Mutating a nanobody against a FeoA-like domain

The target is a ferrous iron transporter FeoA-like domain-containing protein from Planctomycetales. All structures and outcomes here are computed, and no affinity has been measured.

Target sequence: MVTQSRHFADLPPANPVLLTDVSAGVMARVTEIAGHCEDALRLKALGVCSGRTVQVAAAGDPLIVRVAGARVGVSARLAQQVSVVPQLAPPAAAR

Starting nanobody: QVQLVESGGGLVQPGRSLRLSCAASGYPVIFFTSAWYRQAPGKQRELVASINFFGNTKYADSVKGRFTISRDNGKNTVYLQMNSLKPEDTAVYYCNVAKRRYWGQGTQVTVSS

Structure prediction before any mutation:
């Protein structure tokens, strides 16, 4: 039985948003990487690939994300090609 | 997809207070940085205050100590409490979500004797 607490929390968004739109601190799961194969390879080398959970550590250009325990810089151009679904996890202590 | 509706603007005397509200729909705003901007006639739109996922806030120097941004996640609403208003605070105030992506239509705040 799922917890019933707040109106928006009962229906977490399933619609993806761009990684560049997400606030610092948000955990999100990567659902799709669009664009050229070369860009997808660059993102994959950084650990940013479909199914991976990332946390936005700092917004901007570059976007700083935490993935697989590392902080990596992703240019705004590359981050615009990454679709994610934000998670409603409570704010975690500095991770 | 995010729709923003501002309210709470008006005409007030210097030294008084107003509270602006930005009701959001279509997506939970906690996942984005939310902000208030203002634009006075003949001037560029300027950031007034912002609040991120963690609740960390930033303020323009001209409003520090007088304005407070806050968020009610249950109502999906962002607020700007404006105390000790001055005539130079006169502007159209805009709610913004996700930097330059989602904007409200603005609410007029006029501070005059």

Numbering runs sequentially along each chain, without an antibody scheme. In the starting model, the binder's CDR1 makes most of the contacts: Y27, P28 and F31 gather around target P13, and F32 rests on target D21. In CDR2, F53 and F54 lie over target G25. R101 of CDR3 forms a salt bridge with target D21, and framework N73 touches target F8.

Design 1. F31L/T33K/N52Y replaces F31, which contacts target P13, V26, P86, Q87 and L88, and two residues that graze target S23. When these mutations are introduced, the predicted complex is much weaker. No reliable binding mode emerges. Leucine may fill the phenylalanine's site poorly, or the larger lysine and tyrosine may crowd target S23.

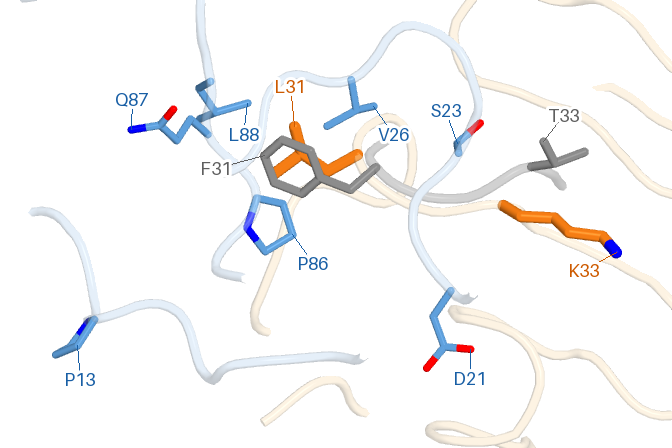
F31L and T33K near target P13, S23, V26 and P86, with old side chains in gray, new ones in orange and target residues in blue. These views use one predicted model apiece and draw its polar contacts as dashes; the discussion ignores those that don't recur across predictions.

Design 2. F31H/F32Y/A98K changes F31 again, along with F32, which leans on target D21, and A98, which just reaches it. One would expect this variant to bind far more weakly than the starting design. The model cannot place it with confidence. A polar histidine probably suits the largely nonpolar site of F31 badly, though any of the three could be responsible.

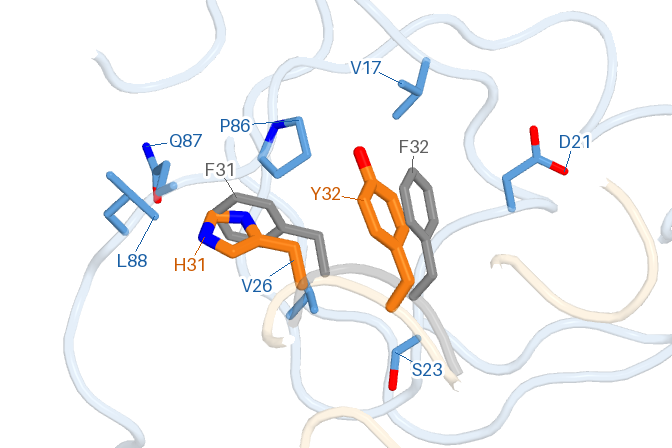
F31H and F32Y laid onto the earlier pose, near target D21, V26 and P86.

Design 3. T33S/F54H/R101L alters the residues beside target S23, G25 and D21, respectively. The variant is predicted to lose much of its affinity, and its placement is uncertain. Leucine cannot form the salt bridge that R101 makes, which is one plausible cost among three mutations.

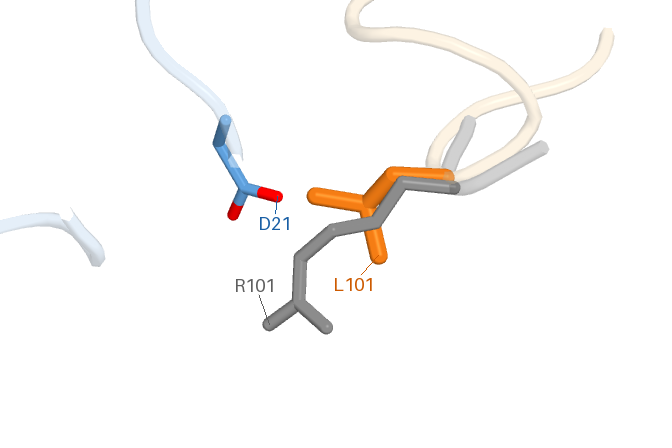
R101L laid onto the earlier pose, beside target D21.

Design 4. T33Y puts an aromatic ring where threonine lightly touches target S23. Our calculations indicate that it strongly disfavors complex formation. This mutation alone leaves no dependable pose, suggesting that position 33 has little room for a large side chain.

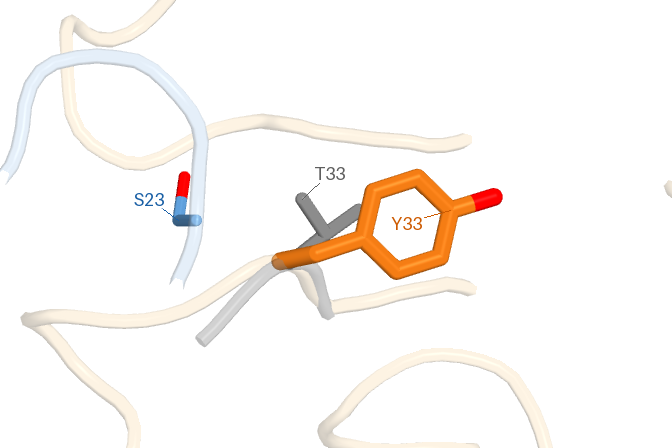
T33Y laid onto the earlier pose, beside target S23.

Design 5. Y27F/F32E/F54I changes Y27, which lies against target P13 and V17 and hydrogen-bonds to the backbone of target N15, plus the rings on target D21 and G25. In the model, the variant looks like a far worse binder than the starting design. It finds no convincing orientation. Losing the tyrosine hydroxyl could matter, as could putting a negative charge beside target D21.

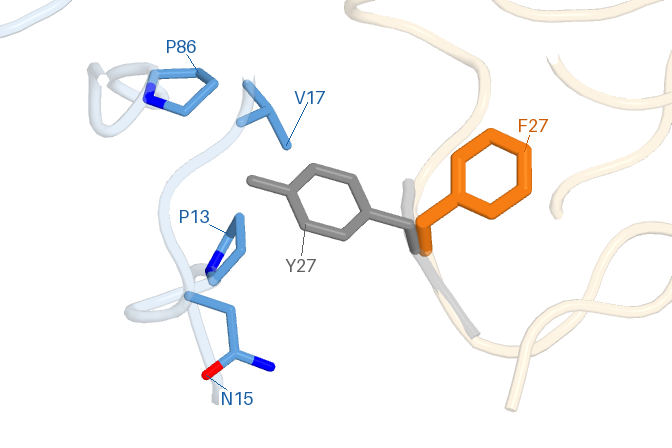
Y27F laid onto the earlier pose, near target P13, N15 and V17.

Design 6. Y27P/I30T/N52G replaces the same tyrosine, together with I30, which has no consistent contact, and N52, which skims target S23. With these mutations, the modelled complex is much weaker and has no trustworthy geometry. Proline offers neither an aromatic ring nor a hydroxyl and may distort CDR1, but its effect is not isolated.

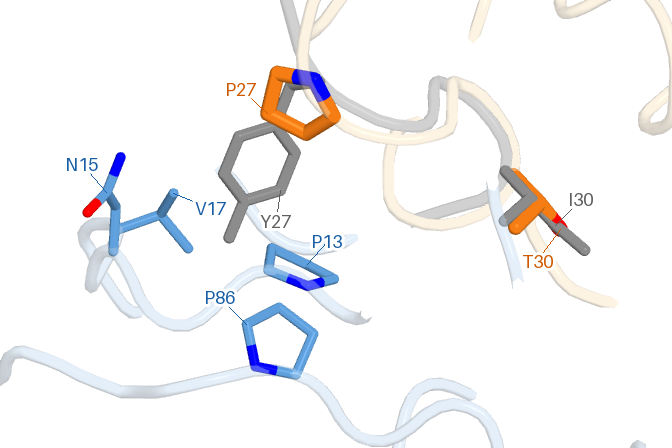
Y27P and I30T laid onto the earlier pose, near target P13, N15 and V17.

Design 7. F53A trims a ring that sits on target G25 and V26, at a position whose backbone hydrogen-bonds to target S23. One would expect this variant to bind more tightly than the starting design, and it becomes the best design so far. The backbone bond survives. A53 and F54 now touch target P90, and I30 reaches target A89. Removing the ring may let the target's C-terminal tail settle against the binder.

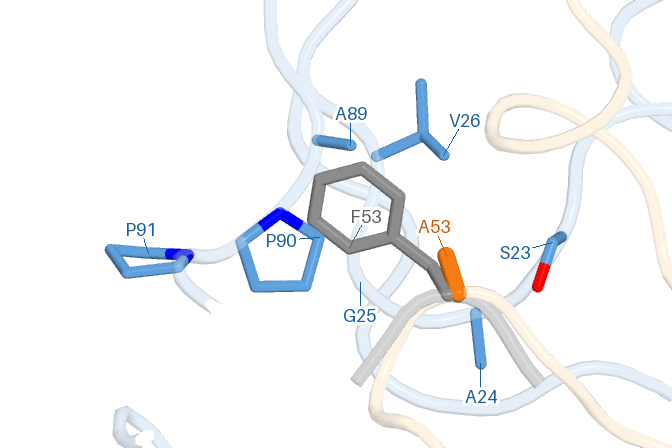
F53A among target S23, G25, V26 and P90.

Design 8. On the F53A background, Y27H/P28A/F32Y changes three CDR1 residues. Y27 here touches target P13, N15, V17 and P86, P28 touches target F8 and A9, and F32 touches target V17 and D21. The variant suffers a large predicted loss of affinity, with no credible docking. Histidine may be too short to reproduce the tyrosine's hydrogen bond, and alanine may loosen the loop.

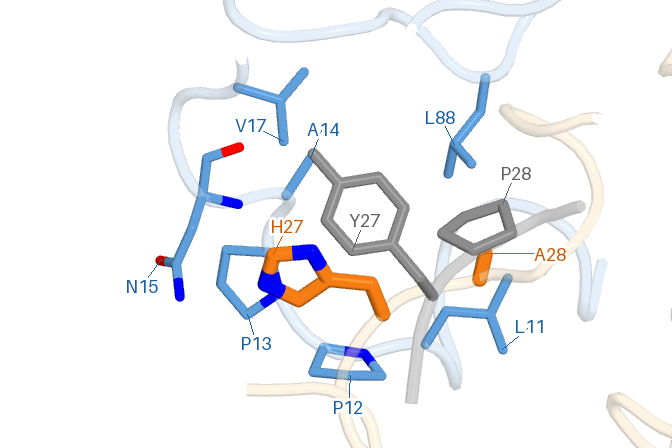
Y27H and P28A near target L11, P13, N15 and V17.

Design 9. Y27G/P28G/I30F removes those same side chains at 27 and 28 and enlarges I30, which contacts target A89. Our calculations indicate that the combination heavily disfavors the complex. Its arrangement is unresolved. Adjacent glycines give up contact surface and probably make CDR1 more flexible, although F30 may also contribute.

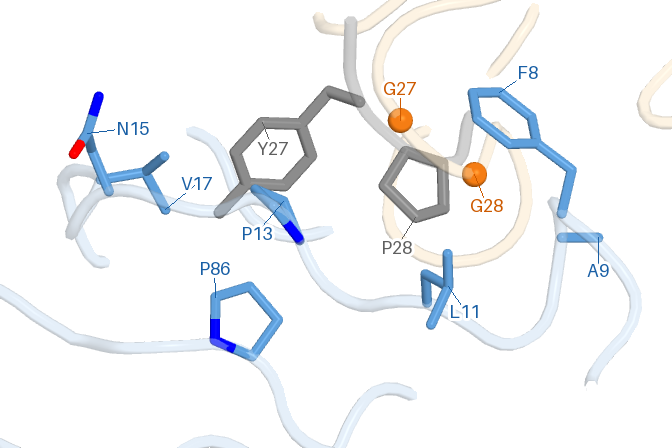
Y27G and P28G near target F8, A9, P13 and N15.

Design 10. F54L/A98G/K99H changes F54, which covers target A24, G25 and P90, A98, which meets target D21, and K99, which has no stable partner. The variant looks like a better binder in the model and becomes the best design so far. L54 stays on target A24 and G25, G98 only brushes target D21, and H99 reaches target D21 and A59. Binder contacts with target A89 and P90 disappear. The histidine's new contacts may outweigh that loss, but no mutation can be credited separately.

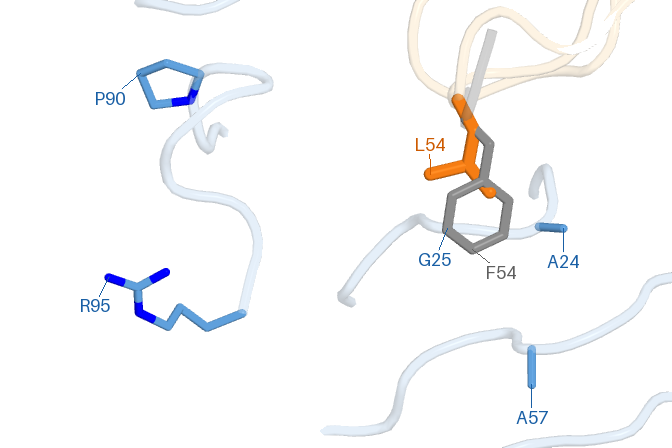
F54L near target A24, G25 and P90.

Design 11. Y102D, added to design 10, replaces a CDR3 tyrosine that only grazes target D21. When it is introduced, the computed complex is far weaker. D102 makes no lasting contact, H99 leaves target A59, and Y27 loses both its bond to target N15 and its contact with target P86. The aspartate may be repelled by target D21, or the tyrosine may have supported the binder's loops.

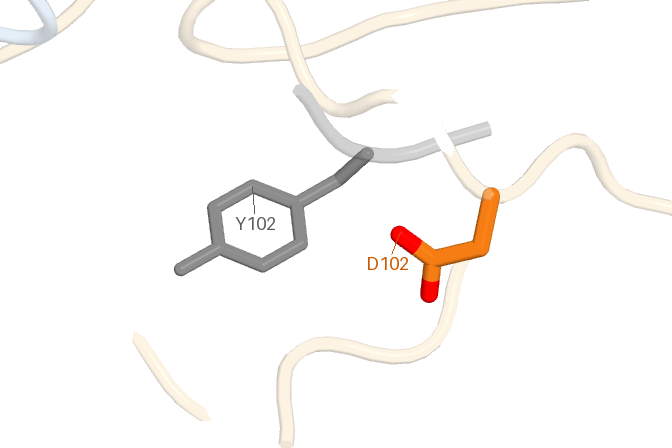
Y102D, with the old binder laid onto the new pose and no target residue close enough to draw.

Design 12. Y27K/F31W/F32L replaces the aromatic residues that meet target N15, V26 and D21, respectively. One would expect much weaker binding than with the best design so far. No well-defined complex is found. Lysine brings charge to a largely nonpolar patch and tryptophan may overfill its site, but their effects cannot be separated from that of L32.

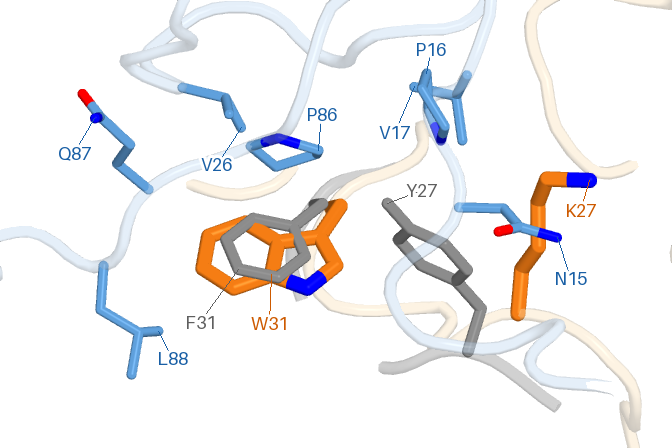
F31W and Y27K near target N15, V17, V26 and P86.

Design 13. Y27F removes only the hydroxyl from the tyrosine that touches target P13, N15, V17 and P86. The variant's predicted affinity falls sharply. Although the ring remains, F27 holds no persistent contact with the target. The hydrogen bond to the backbone of target N15 probably keeps the ring seated.

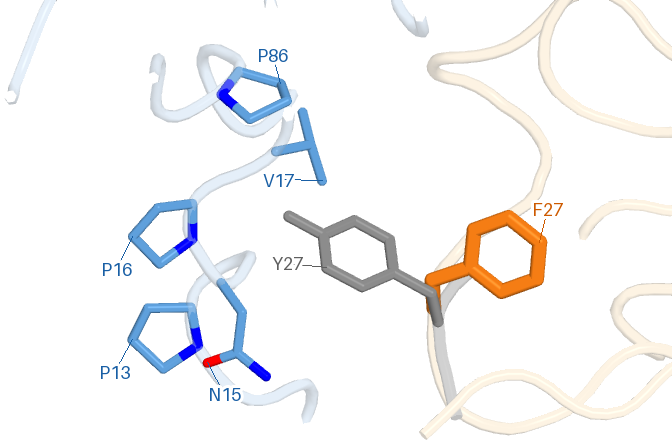
Y27F near target P13, N15, V17 and P86.

Design 14. T33H/L54Y/R101Y changes T33 beside target S23, L54 on target A24 and G25, and R101, the salt-bridge partner of target D21. Our calculations indicate that these mutations strongly disfavor association, and no pose can be trusted. A ring at 33 and the loss of R101's charge echo designs 4 and 3, so either may contribute.

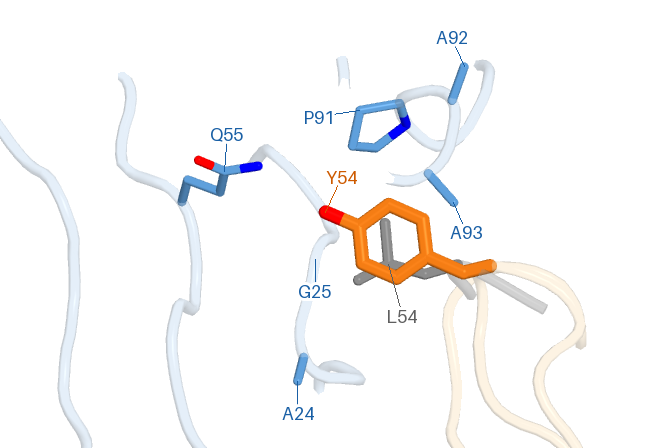
L54Y near target A24, G25 and P91 to A93.

Design 15. S34A/K58N/R100G changes one residue in each CDR, none in regular contact with the target. The modelled variant looks like a better binder than design 10 and becomes the best design so far. The new residues make no firm contacts either, but H99 gains a hydrogen bond to the backbone of target T20. The effect is probably indirect, perhaps because G100 lets CDR3 adjust, though the three mutations are only tested together.

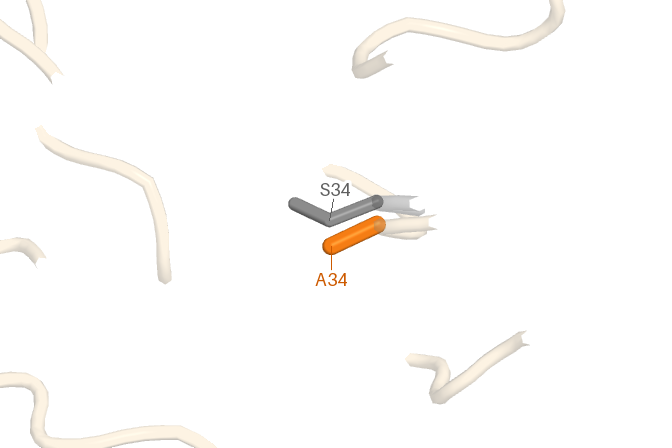
S34A, with no target residue close enough to draw.

Design 16. Y27I, made on design 15, puts a branched aliphatic side chain in place of the tyrosine bonded to target N15. When it is introduced, the predicted complex is weaker. I27 has no sustained contact, the binder shifts, and T33 loses a hydrogen bond to target S23. Like phenylalanine, isoleucine lacks the hydroxyl that seems to anchor this loop. The contacts do not explain why the penalty is milder here.

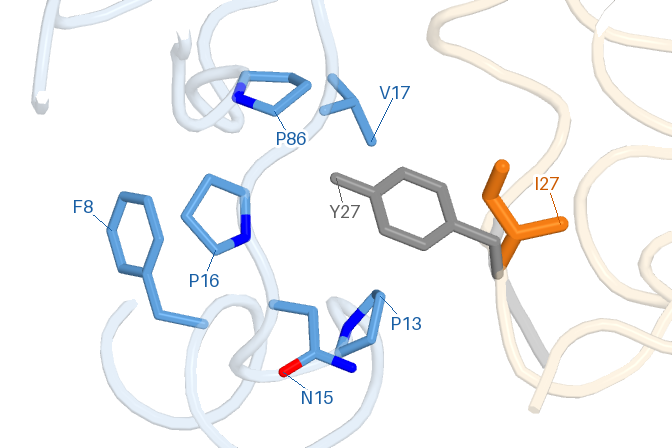
Y27I near target P13, N15, V17 and P86.

Design 17. P28V replaces the proline that rests against target F8. One would expect this variant to bind far more weakly than the best design so far. V28 touches target L11 instead, and Y27 loses contact with target P86. Proline's rigid backbone may help position the neighboring tyrosine.

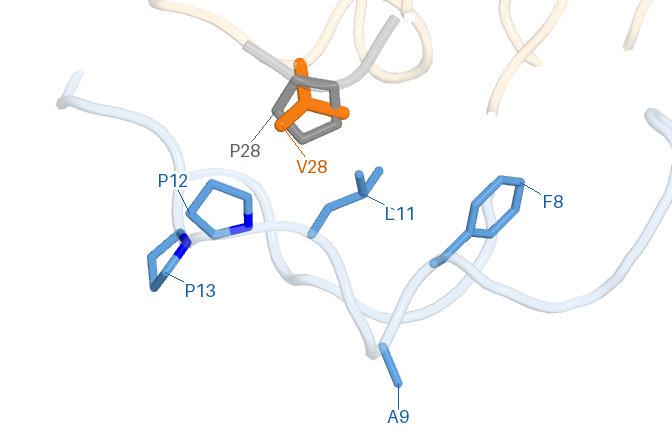
P28V near target F8, L11 and P13.

The best design overall is design 15, which carries S34A/F53A/F54L/K58N/A98G/K99H/R100G. It is predicted to bind far better than the starting design, and its interface is modelled with confidence.

Final nanobody: QVQLVESGGGLVQPGRSLRLSCAASGYPVIFFTAAWYRQAPGKQRELVASINALGNTNYADSVKGRFTISRDNGKNTVYLQMNSLKPEDTAVYYCNVGHGRYWGQGTQVTVSS

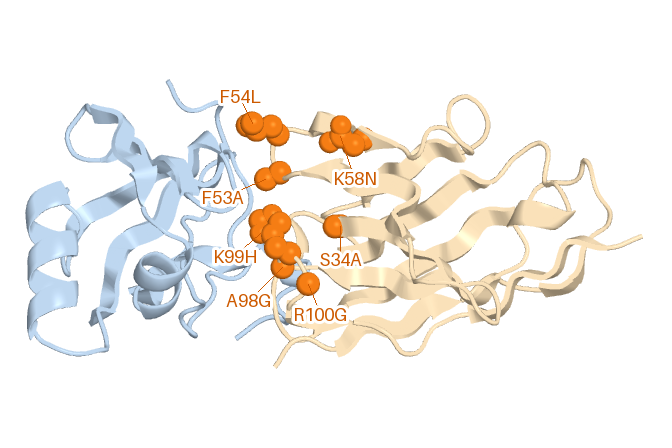
The final complex, with the target in pale blue, the binder in pale orange and side chains that differ from the start as orange spheres.

The predictions favor keeping the core of the binder's CDR1. Position 27 wants tyrosine, with its ring against target P13, V17 and P86 and a hydrogen bond to the backbone of target N15. Position 28 favors proline beside target F8, and position 33 suits a small polar threonine bonded to target S23. F31 spans target P13, V26, P86 and Q87, while F32 and R101 meet target D21, the arginine through a salt bridge. Those three appear worth keeping, although each is mutated only in combination.

The predicted gains come with changes around that core. A small alanine at 53 keeps the backbone bond to target S23 and appears to leave room for the target's tail. L54, against target A24, G25, A92 and A93, and H99, bonded to the backbone of target T20, are favored as part of a group of mutations. The predictions argue against losing the hydroxyl at 27, replacing proline with valine at 28, adding bulk at 33, or placing aspartate at 102.